The target was a ketosteroid isomerase homolog from Jiangella.

Target sequence: MDTTEITALLDARSAAIHAKDLDRLMSFYADDIVYFDVVPPLFYAGADAMRDRFADWFARWSGPIGQQTEDVHVEDGGDVAVVRMLIRTSGTLATGREVGYWVRATDGLRRGAGGWTIAHEHVSLPVEFPQGTAAMHLVPGG

Starting nanobody, numbered sequentially rather than by an antibody scheme: QVQLVESGGGLVQAGGSLRLSCAASGSDISNIPMGWYRQAPGKQRELVAAIYLYGYTDYADSVKGRFTLSRDNAKNTVYLQMNSLKPEDTAVYYCNVVRSDSYWGQGTQVTVSS

The two are predicted to dock like this:
């Protein structure tokens, strides 16, 4: 099975985030998406909730949102697929702060009549104990 | 249509504290990204503190650790607690919806003397 369609979807998603194109971004997700973010609440259920989260997230940036993917791996099961990757999110916040940090992402995809859609997404950061803080400084290769 | 009214400014010595209030009417701001901006004479208006959904806050580097933004949804009000004030904090302070150009009020003057 050729994974080119899935990697093209991931590239198009990154472009939609970079452009803050909310309608285009939401087109990659299933209506019944379950989404685990790095921020509360514990989960988001359904496309409407995820759309509200992405709109709020887009408002935090004064310009484009950089998305650089690394270590992309696709497990293609025919009608379902699992993708894991590292994503660097970067840019200028509305406060003028320049930021860049790496997160871990896993997508569960489902093939339908119109192609692949993301039915589950999990984005995470490691937690440093005993402080309980997110490890925002980690990079691939380390 | 939201109307925003700033208050709580004044004259304070360096090292002092002030608490600014931004009372909103006409719309519920509890789930809207809200920010505090400031403008010193001859300078561009800058966002110094913002609050987003689920209580996420962010601050400009120049005020981080000294300013704290909070929200009281029952009063439809956001606050800016300003501690360890410096003369360079002197400005007119405004609140607004983050990245909106629509709801500017009169602002409140903060003057920090050395």
């Amino acid at each position: 099975m050729d994974t080119t369609e899935i990697t093209a979807l991931l590239d198009a998603r990154s472009a939609a985030i970079h452009a803050k194109d909310l309608d285009r971004l939401m087109s990659f997700y299933a209506d019944d998406i379950v989404y685990f973010d790095v921020v509360p609440p514990l989960f988001y259920a359904g496309a409407d909730a995820m759309r509200d989260r992405f709109a709020d997230w887009f408002a935090r940036w004064s310009g484009p949102i950089g998305q650089q993917t690394e270590d992309v791996h696709v497990e293609d099961g025919g009608d379902v697929a699992v993708v894991r990757m590292l994503i660097r999110t970067s840019g200028t916040l509305a406060t003028g702060r320049e930021v860049g940090y790496w997160v871990r992402a896993t997508d569960g995809l489902r093939r339908g009549a119109g192609g692949w859609t993301i039915a589950h997404e999990h984005v995470s950061l490691p937690v440093e104990f005993p402080q309980g803080t997110a490890a925002m400084h980690l990079v691939p290769g380390g | 249509q939201v109307q925003l009214v700033e208050s709580g400014g004044g004259l304070v010595q360096a090292g002092g504290s002030l608490r600014l209030s931004c009372a909103a009417s006409g719309s519920d701001i509890s789930n809207i990204p809200m920010g505090w901006y400031r403008q010193a004479p001859g300078k561009q208006r800058e966002l110094v503190a913002a609050i987003y959904l689920y209580g996420y806050t962010d601050y400009a580097d120049s005020v981080k650790g000294r300013f704290t933004l909070s929200r009281d949804n029952a009063k439809n009000t956001v606050y800016l607690q300003m501690n360890s004030l410096k003369p360079e904090d002197t400005a007119v302070y405004y609140c607004n919806v983050v990245r909106s150009d629509s709801y500017w009020g009169q602002g409140t003057q903060v003057t920090v003397s050395s």

All structures and effects of replacements described here were predicted by computation, and none was measured.

## Variant 1: L53R

L53R, in the binder's CDR2, was computed to be unfavorable relative to the starting design. L53 had rested against target D56 and made a backbone hydrogen bond to it. Arginine might seem suited to an acidic neighbor, but the variant could not be placed reliably on the target, so its contacts offered no explanation.

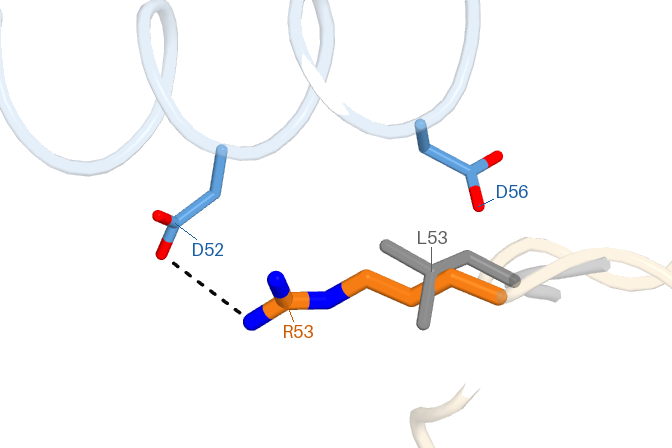
L53R near target D52 and D56, with the old side chain in gray, the new one in orange and target residues in blue. Here and below, any dashes link polar atoms that lie close in one sampled model; the description keeps to bonds found in a majority of the models.

## Variant 2: L53Y

At the same position, L53Y was expected to hurt substantially. The model settled on no clear binding arrangement. A rigid aromatic ring may have fitted poorly where leucine had lain against target D56.

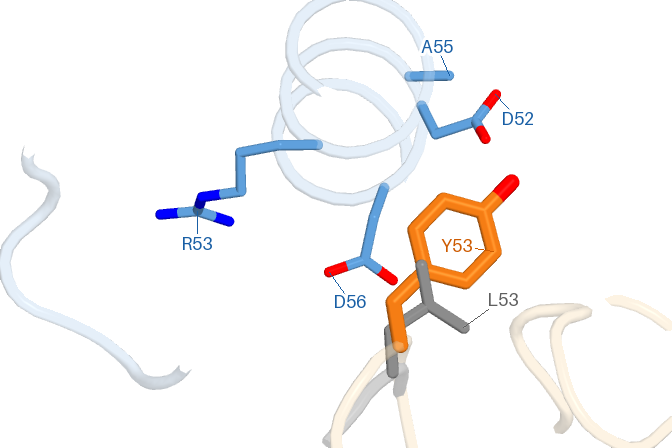
L53Y with target D52, R53, A55 and D56.

## Variant 3: Y54R+Y56F

The CDR2 pair Y54R+Y56F was computed to be strongly unfavorable. Binder Y54 had contacted target P40, P41 and Y44, a patch of rings well suited to an aromatic partner, while binder Y56 lay against target R60. Bringing a charge to that patch was a plausible cost, but the new complex was uncertain and the two effects could not be separated.

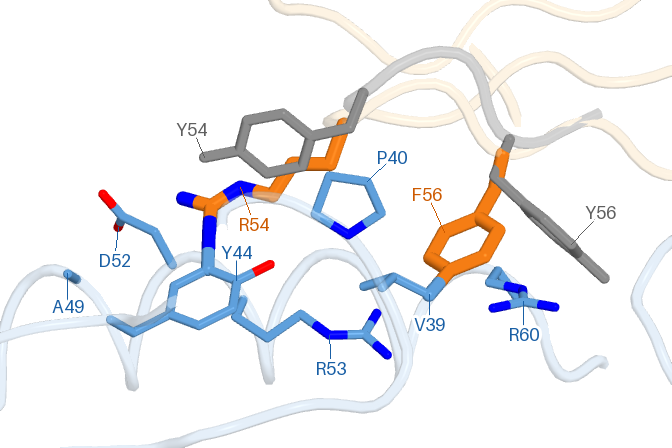
Y54R+Y56F among target residues including P40, Y44 and R60.

## Variant 4: Y52R+Y59R

Y52R+Y59R, also in CDR2, was expected to hurt considerably. Binder Y52 had covered D56, A59 and R60 on a target helix, whereas binder Y59 only grazed target T95 and R97. No dependable structure emerged, although repulsion between the added arginines and target R60 and R97 was a possible cause.

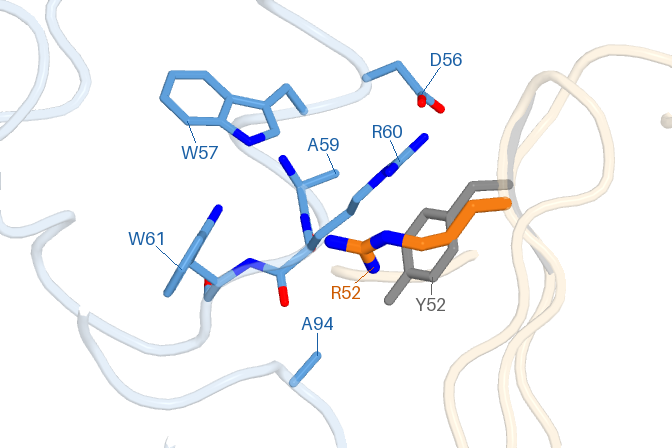
Y52R, laid onto the earlier design's pose, near target D56, A59 and R60.

## Variant 5: Y56P+D58S

Combining two other CDR2 replacements, Y56P+D58S was computed to be highly unfavorable. Binder Y56 had contacted target R60, and binder D58 had formed a hydrogen bond with target T95 and a salt bridge with R97. Proline may have distorted the backbone, and serine removed a charge, but the binder's placement was too uncertain to assign a cause.

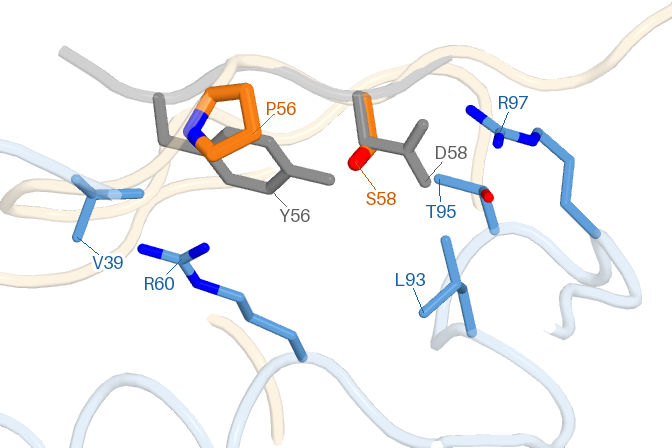
Y56P+D58S, superimposed on the earlier pose, with target R60, T95 and R97.

## Variant 6: Y52F+Y56V

Y52F+Y56V was computed to be favorable, and this variant replaced the starting design as the running best. Binder F52 retained the contacts with target D56, A59 and R60, and the smaller V56 still reached R60.

The larger changes occurred at neighboring positions. Binder Y54 gained contacts with target V39, R53 and D56, while binder D58 gave up target T95 and R97 and formed a salt bridge with R60. The less polar, trimmer pair may have let CDR2 settle better against the helix, although neither replacement could be credited alone.

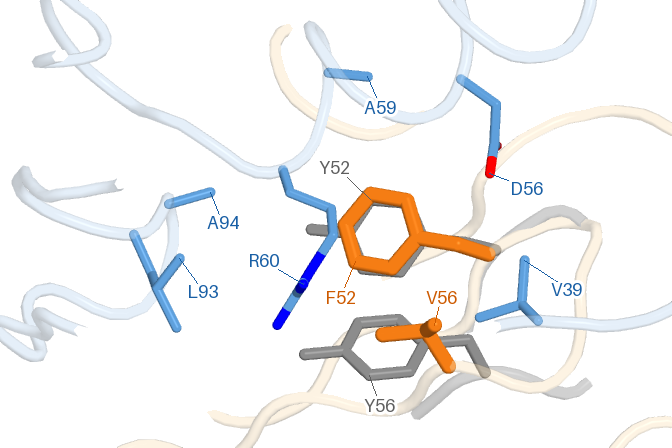
Y52F+Y56V beside target D56, A59 and R60.

## Variant 7: F52H+V56Q

Against the new running best, F52H+V56Q was expected to hurt greatly. Binder F52 and V56 had both lain along target R60, with F52 also covering D56 and A59. The variant had no reliable orientation, perhaps because polar side chains were poorer partners for the methyl group of A59 and the hydrocarbon stem of R60.

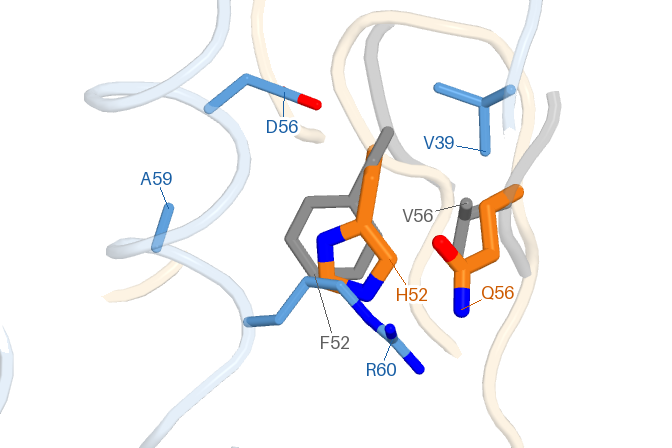
F52H+V56Q, overlaid on the earlier pose, with target V39, D56, A59 and R60.

## Variant 8: F52L+L53V

F52L+L53V was computed to be markedly unfavorable. Both original residues had touched target D56, and no trustworthy complex was obtained for their replacements. Because both positions stayed hydrophobic, the result suggested that shape also mattered, whether the flat ring at 52 or the longer reach at 53.

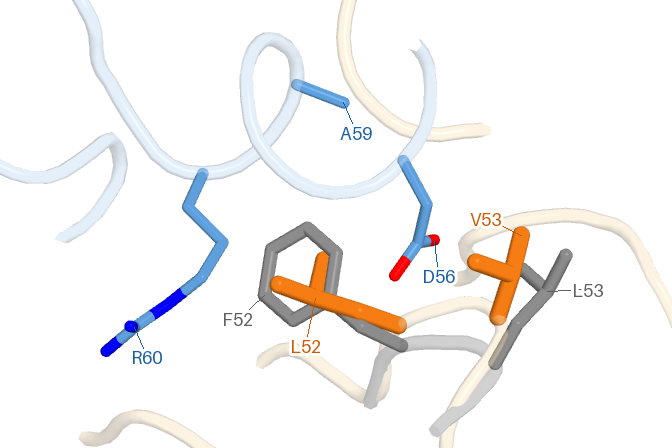
F52L+L53V, placed on the earlier pose, beside target D56, A59 and R60.

## Variant 9: R99Y

In CDR3, R99Y was expected to hurt severely. In the running best, binder R99 formed a hydrogen bond to the backbone of target S62 but sat near the like charge of target K20. Tyrosine removed that charge, yet left the binding geometry unresolved. Its stiff ring may have been less able to reach the target backbone.

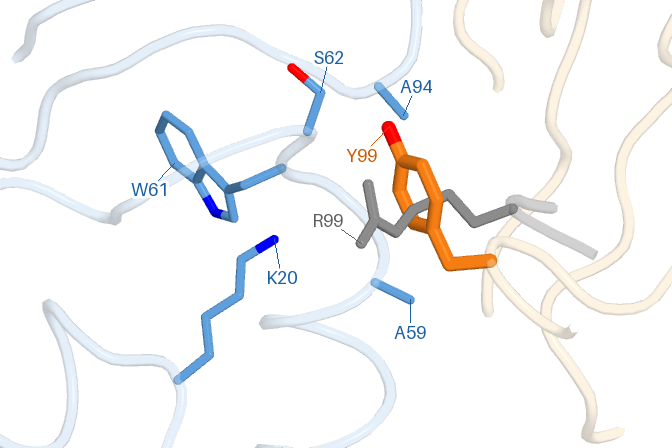
R99Y near target K20, A59, W61, S62 and A94.

## Variant 10: D58W+R99A

D58W+R99A, spanning CDR2 and CDR3, was computed to be very unfavorable. It removed the carboxylate that paired with target R60 and the side chain that bonded to the backbone of target S62. Either loss, or the bulk of tryptophan, could have contributed, and the new contacts could not be established.

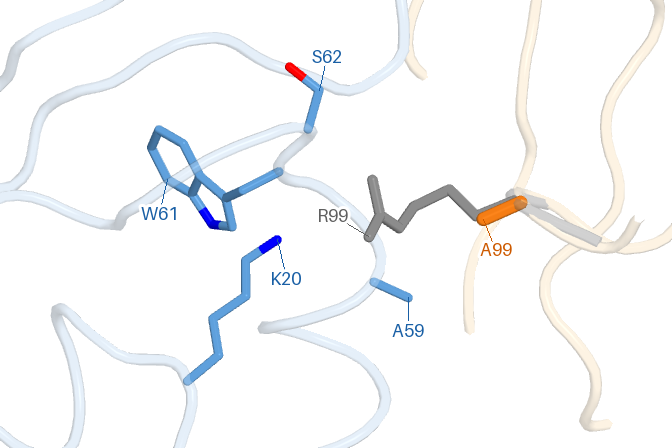
R99A, laid onto the earlier pose, with target K20, A59, W61 and S62.

## Variant 11: L53S+Y54L

Together, the CDR2 replacements L53S+Y54L were expected to hurt substantially. Binder L53 had contacted target D56, and binder Y54 had spanned target V39, P41, Y44, R53 and D56. The prediction gave no firm placement, but smaller side chains would probably have covered less of this surface.

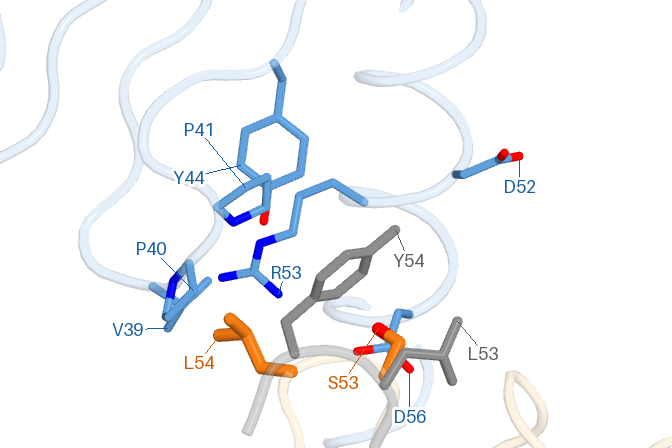
L53S+Y54L, superimposed on the earlier pose, near target V39, P41, Y44, R53 and D56.

## Variant 12: F52Y+D58E

F52Y+D58E was computed to be strongly unfavorable, despite its conservative chemistry. It restored a hydroxyl to the ring facing the target helix and lengthened the acid paired with target R60. Tyrosine had been accommodated at 52 in the starting design, and without a credible structure the size of the loss remained unexplained.

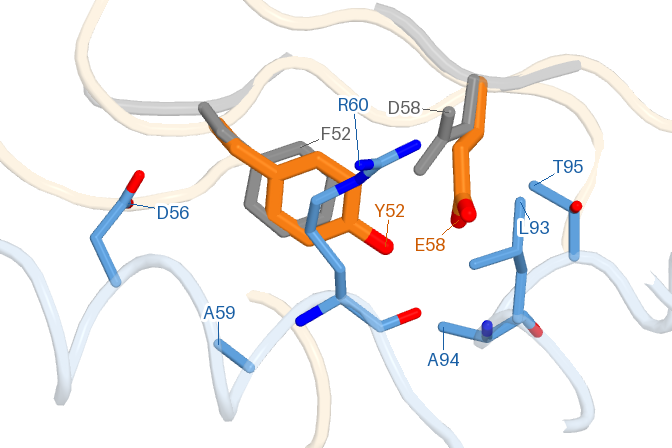
F52Y+D58E, overlaid on the earlier pose, with target D56, A59, R60 and T95.

## Variant 13: Y54F

The single replacement Y54F was expected to hurt greatly. Binder F54 lay against target P40, P41 and Y44, as tyrosine had in the starting design, but lacked the running best's contacts with target V39, R53 and D56. The hydroxyl therefore appeared to help this residue engage the helix, although no specific hydrogen bond was identified.

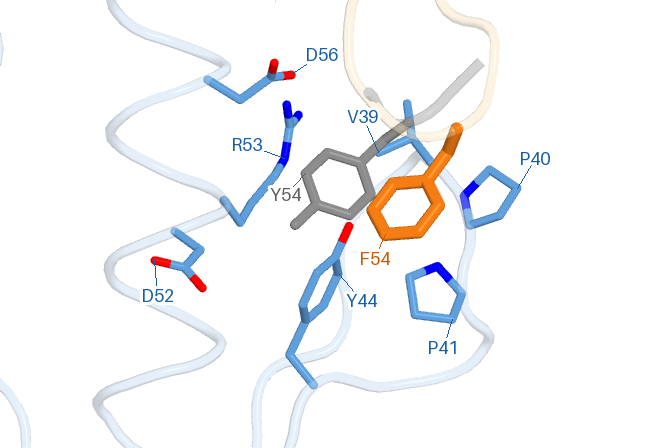
Y54F among target V39, P40, P41, Y44, D52, R53 and D56.

## Variant 14: L53S+R99T

L53S+R99T was computed to be highly unfavorable. Binder S53 kept the existing contacts with target D56 and added a hydrogen bond to it. Binder T99 touched target A59 but lost the bond to the S62 backbone, and binder Y54 lost target V39, R53 and D56. These losses apparently outweighed both the added bond and the removal of a like charge near target K20.

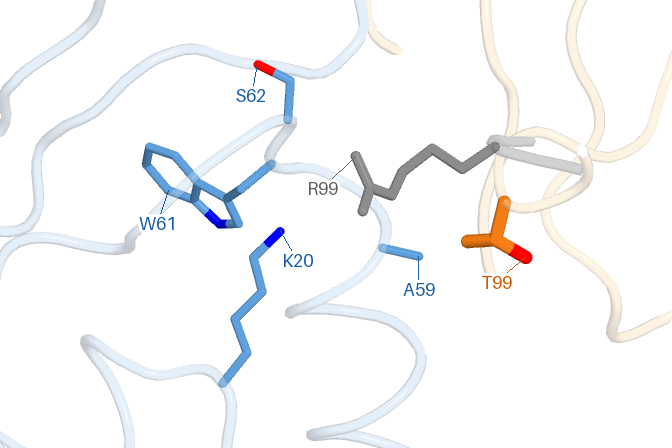
R99T beside target K20, A59, W61 and S62.

## Variant 15: F52E

Introducing an acid with F52E was expected to hurt severely. The ring covering target D56, A59 and R60 was lost, and no well-defined complex was predicted. Glutamate could in principle have paired with R60, but lost nonpolar packing and repulsion from D56 probably counted for more.

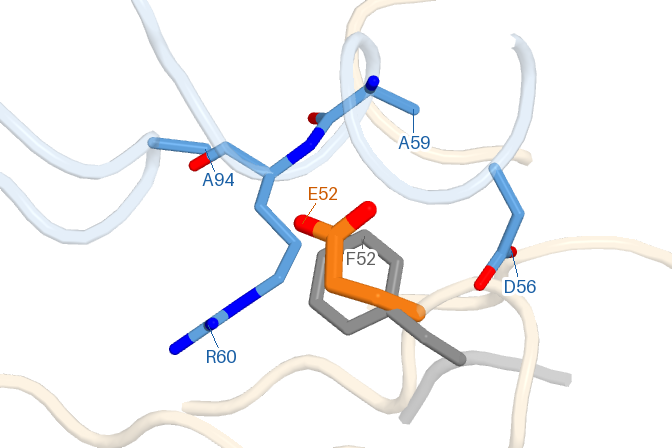
F52E, placed on the earlier pose, near target D56, A59, R60 and A94.

## Variant 16: V98F

V98F, in CDR3, was computed to be markedly unfavorable. Binder V98 had only brushed target A59 and A94, so its contacts did little to explain the result. The larger ring may have crowded the interface or disturbed CDR3, but the modelled complex was too uncertain to tell.

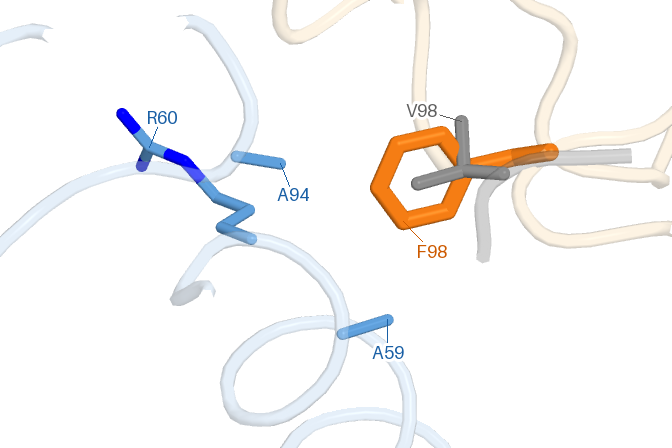
V98F with target A59, R60 and A94.

## Variant 17: L53R

Made this time alongside F52 and V56, L53R was expected to help and was carried into the running best. Binder R53 preserved the packing and backbone hydrogen bond with target D56 and added a salt bridge to target D52. Binder Y54 also gained target D52 while losing V39.

Pairing a long basic side chain with this acidic stretch of helix was the likely benefit. The same replacement had been unfavorable in variant 1, so its predicted value depended on the residues at binder positions 52, 56 or both.

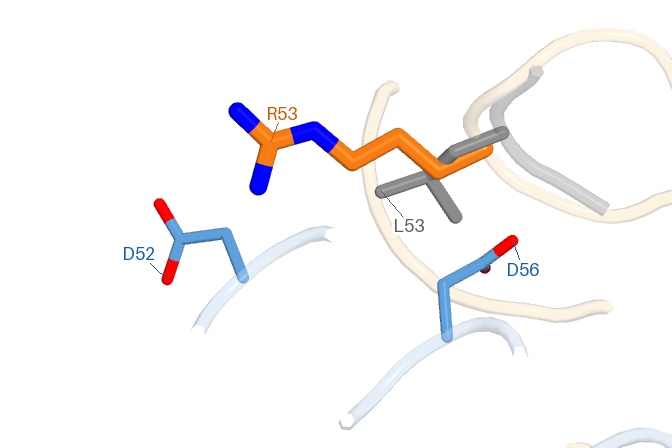
L53R beside target D52 and D56.

## Variant 18: I32K+R99Q

I32K+R99Q was computed to be favorable, and both replacements were retained. Binder position 32, in CDR1, made no persistent target contact before or after. Binder R99 had rested on target S62 near K20, whereas Q99 formed hydrogen bonds to the backbone of target A59 and W61 and lay against A94.

A neutral amide plausibly satisfied the target backbone without repelling K20. However, an indirect contribution from I32K could not be excluded.

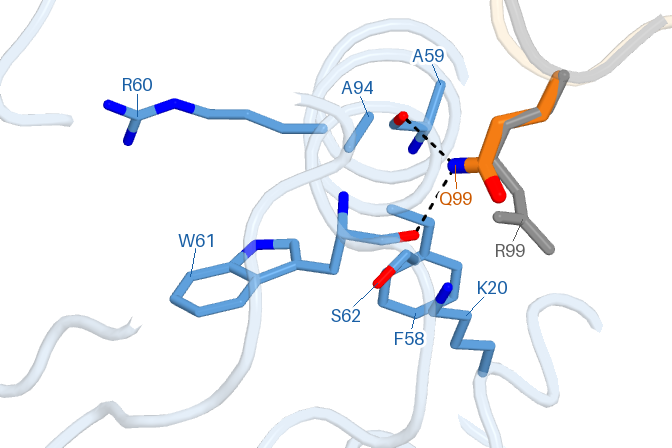
R99Q among target residues including K20, A59, W61, S62 and A94.

## Final design and target preferences

Variant 18 was the best design overall. It carried I32K+Y52F+L53R+Y56V+R99Q and was computed to be far more favorable than the starting nanobody, with a confidently predicted interface.

Final sequence: QVQLVESGGGLVQAGGSLRLSCAASGSDISNKPMGWYRQAPGKQRELVAAIFRYGVTDYADSVKGRFTLSRDNAKNTVYLQMNSLKPEDTAVYYCNVVQSDSYWGQGTQVTVSS

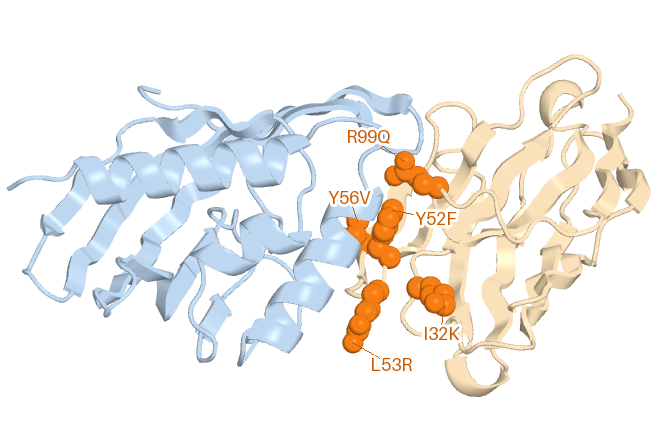
The whole final complex, with the target in pale blue, the binder in pale orange and side chains that differ from the start as orange spheres.

The predictions favored an interface carried by CDR2 along the target helix from D52 to R60. The preferred binder had phenylalanine at 52 and valine at 56 to pack against that helix. With this pair present, it benefited from arginine at 53 to reach target D52. Tyrosine at 54, including its hydroxyl, linked target Y44 to the helix, and aspartate at 58 paired with target R60, although position 58 was never varied alone.

In CDR3, the best design used a neutral, flexible hydrogen-bonding side chain, glutamine, at 99. Supporting contacts, whose importance went untested, came from binder P33 on target A59, binder L47 on target A94 and T95, and binder D61 in a salt bridge with target R97.

The predictions disfavored glutamate at binder position 52, tyrosine at 53 or 99, and phenylalanine at 54 or 98. On the weaker evidence of paired replacements, they also argued against arginine, histidine or leucine at 52, short side chains at 53 or 99, and proline or glutamine at 56.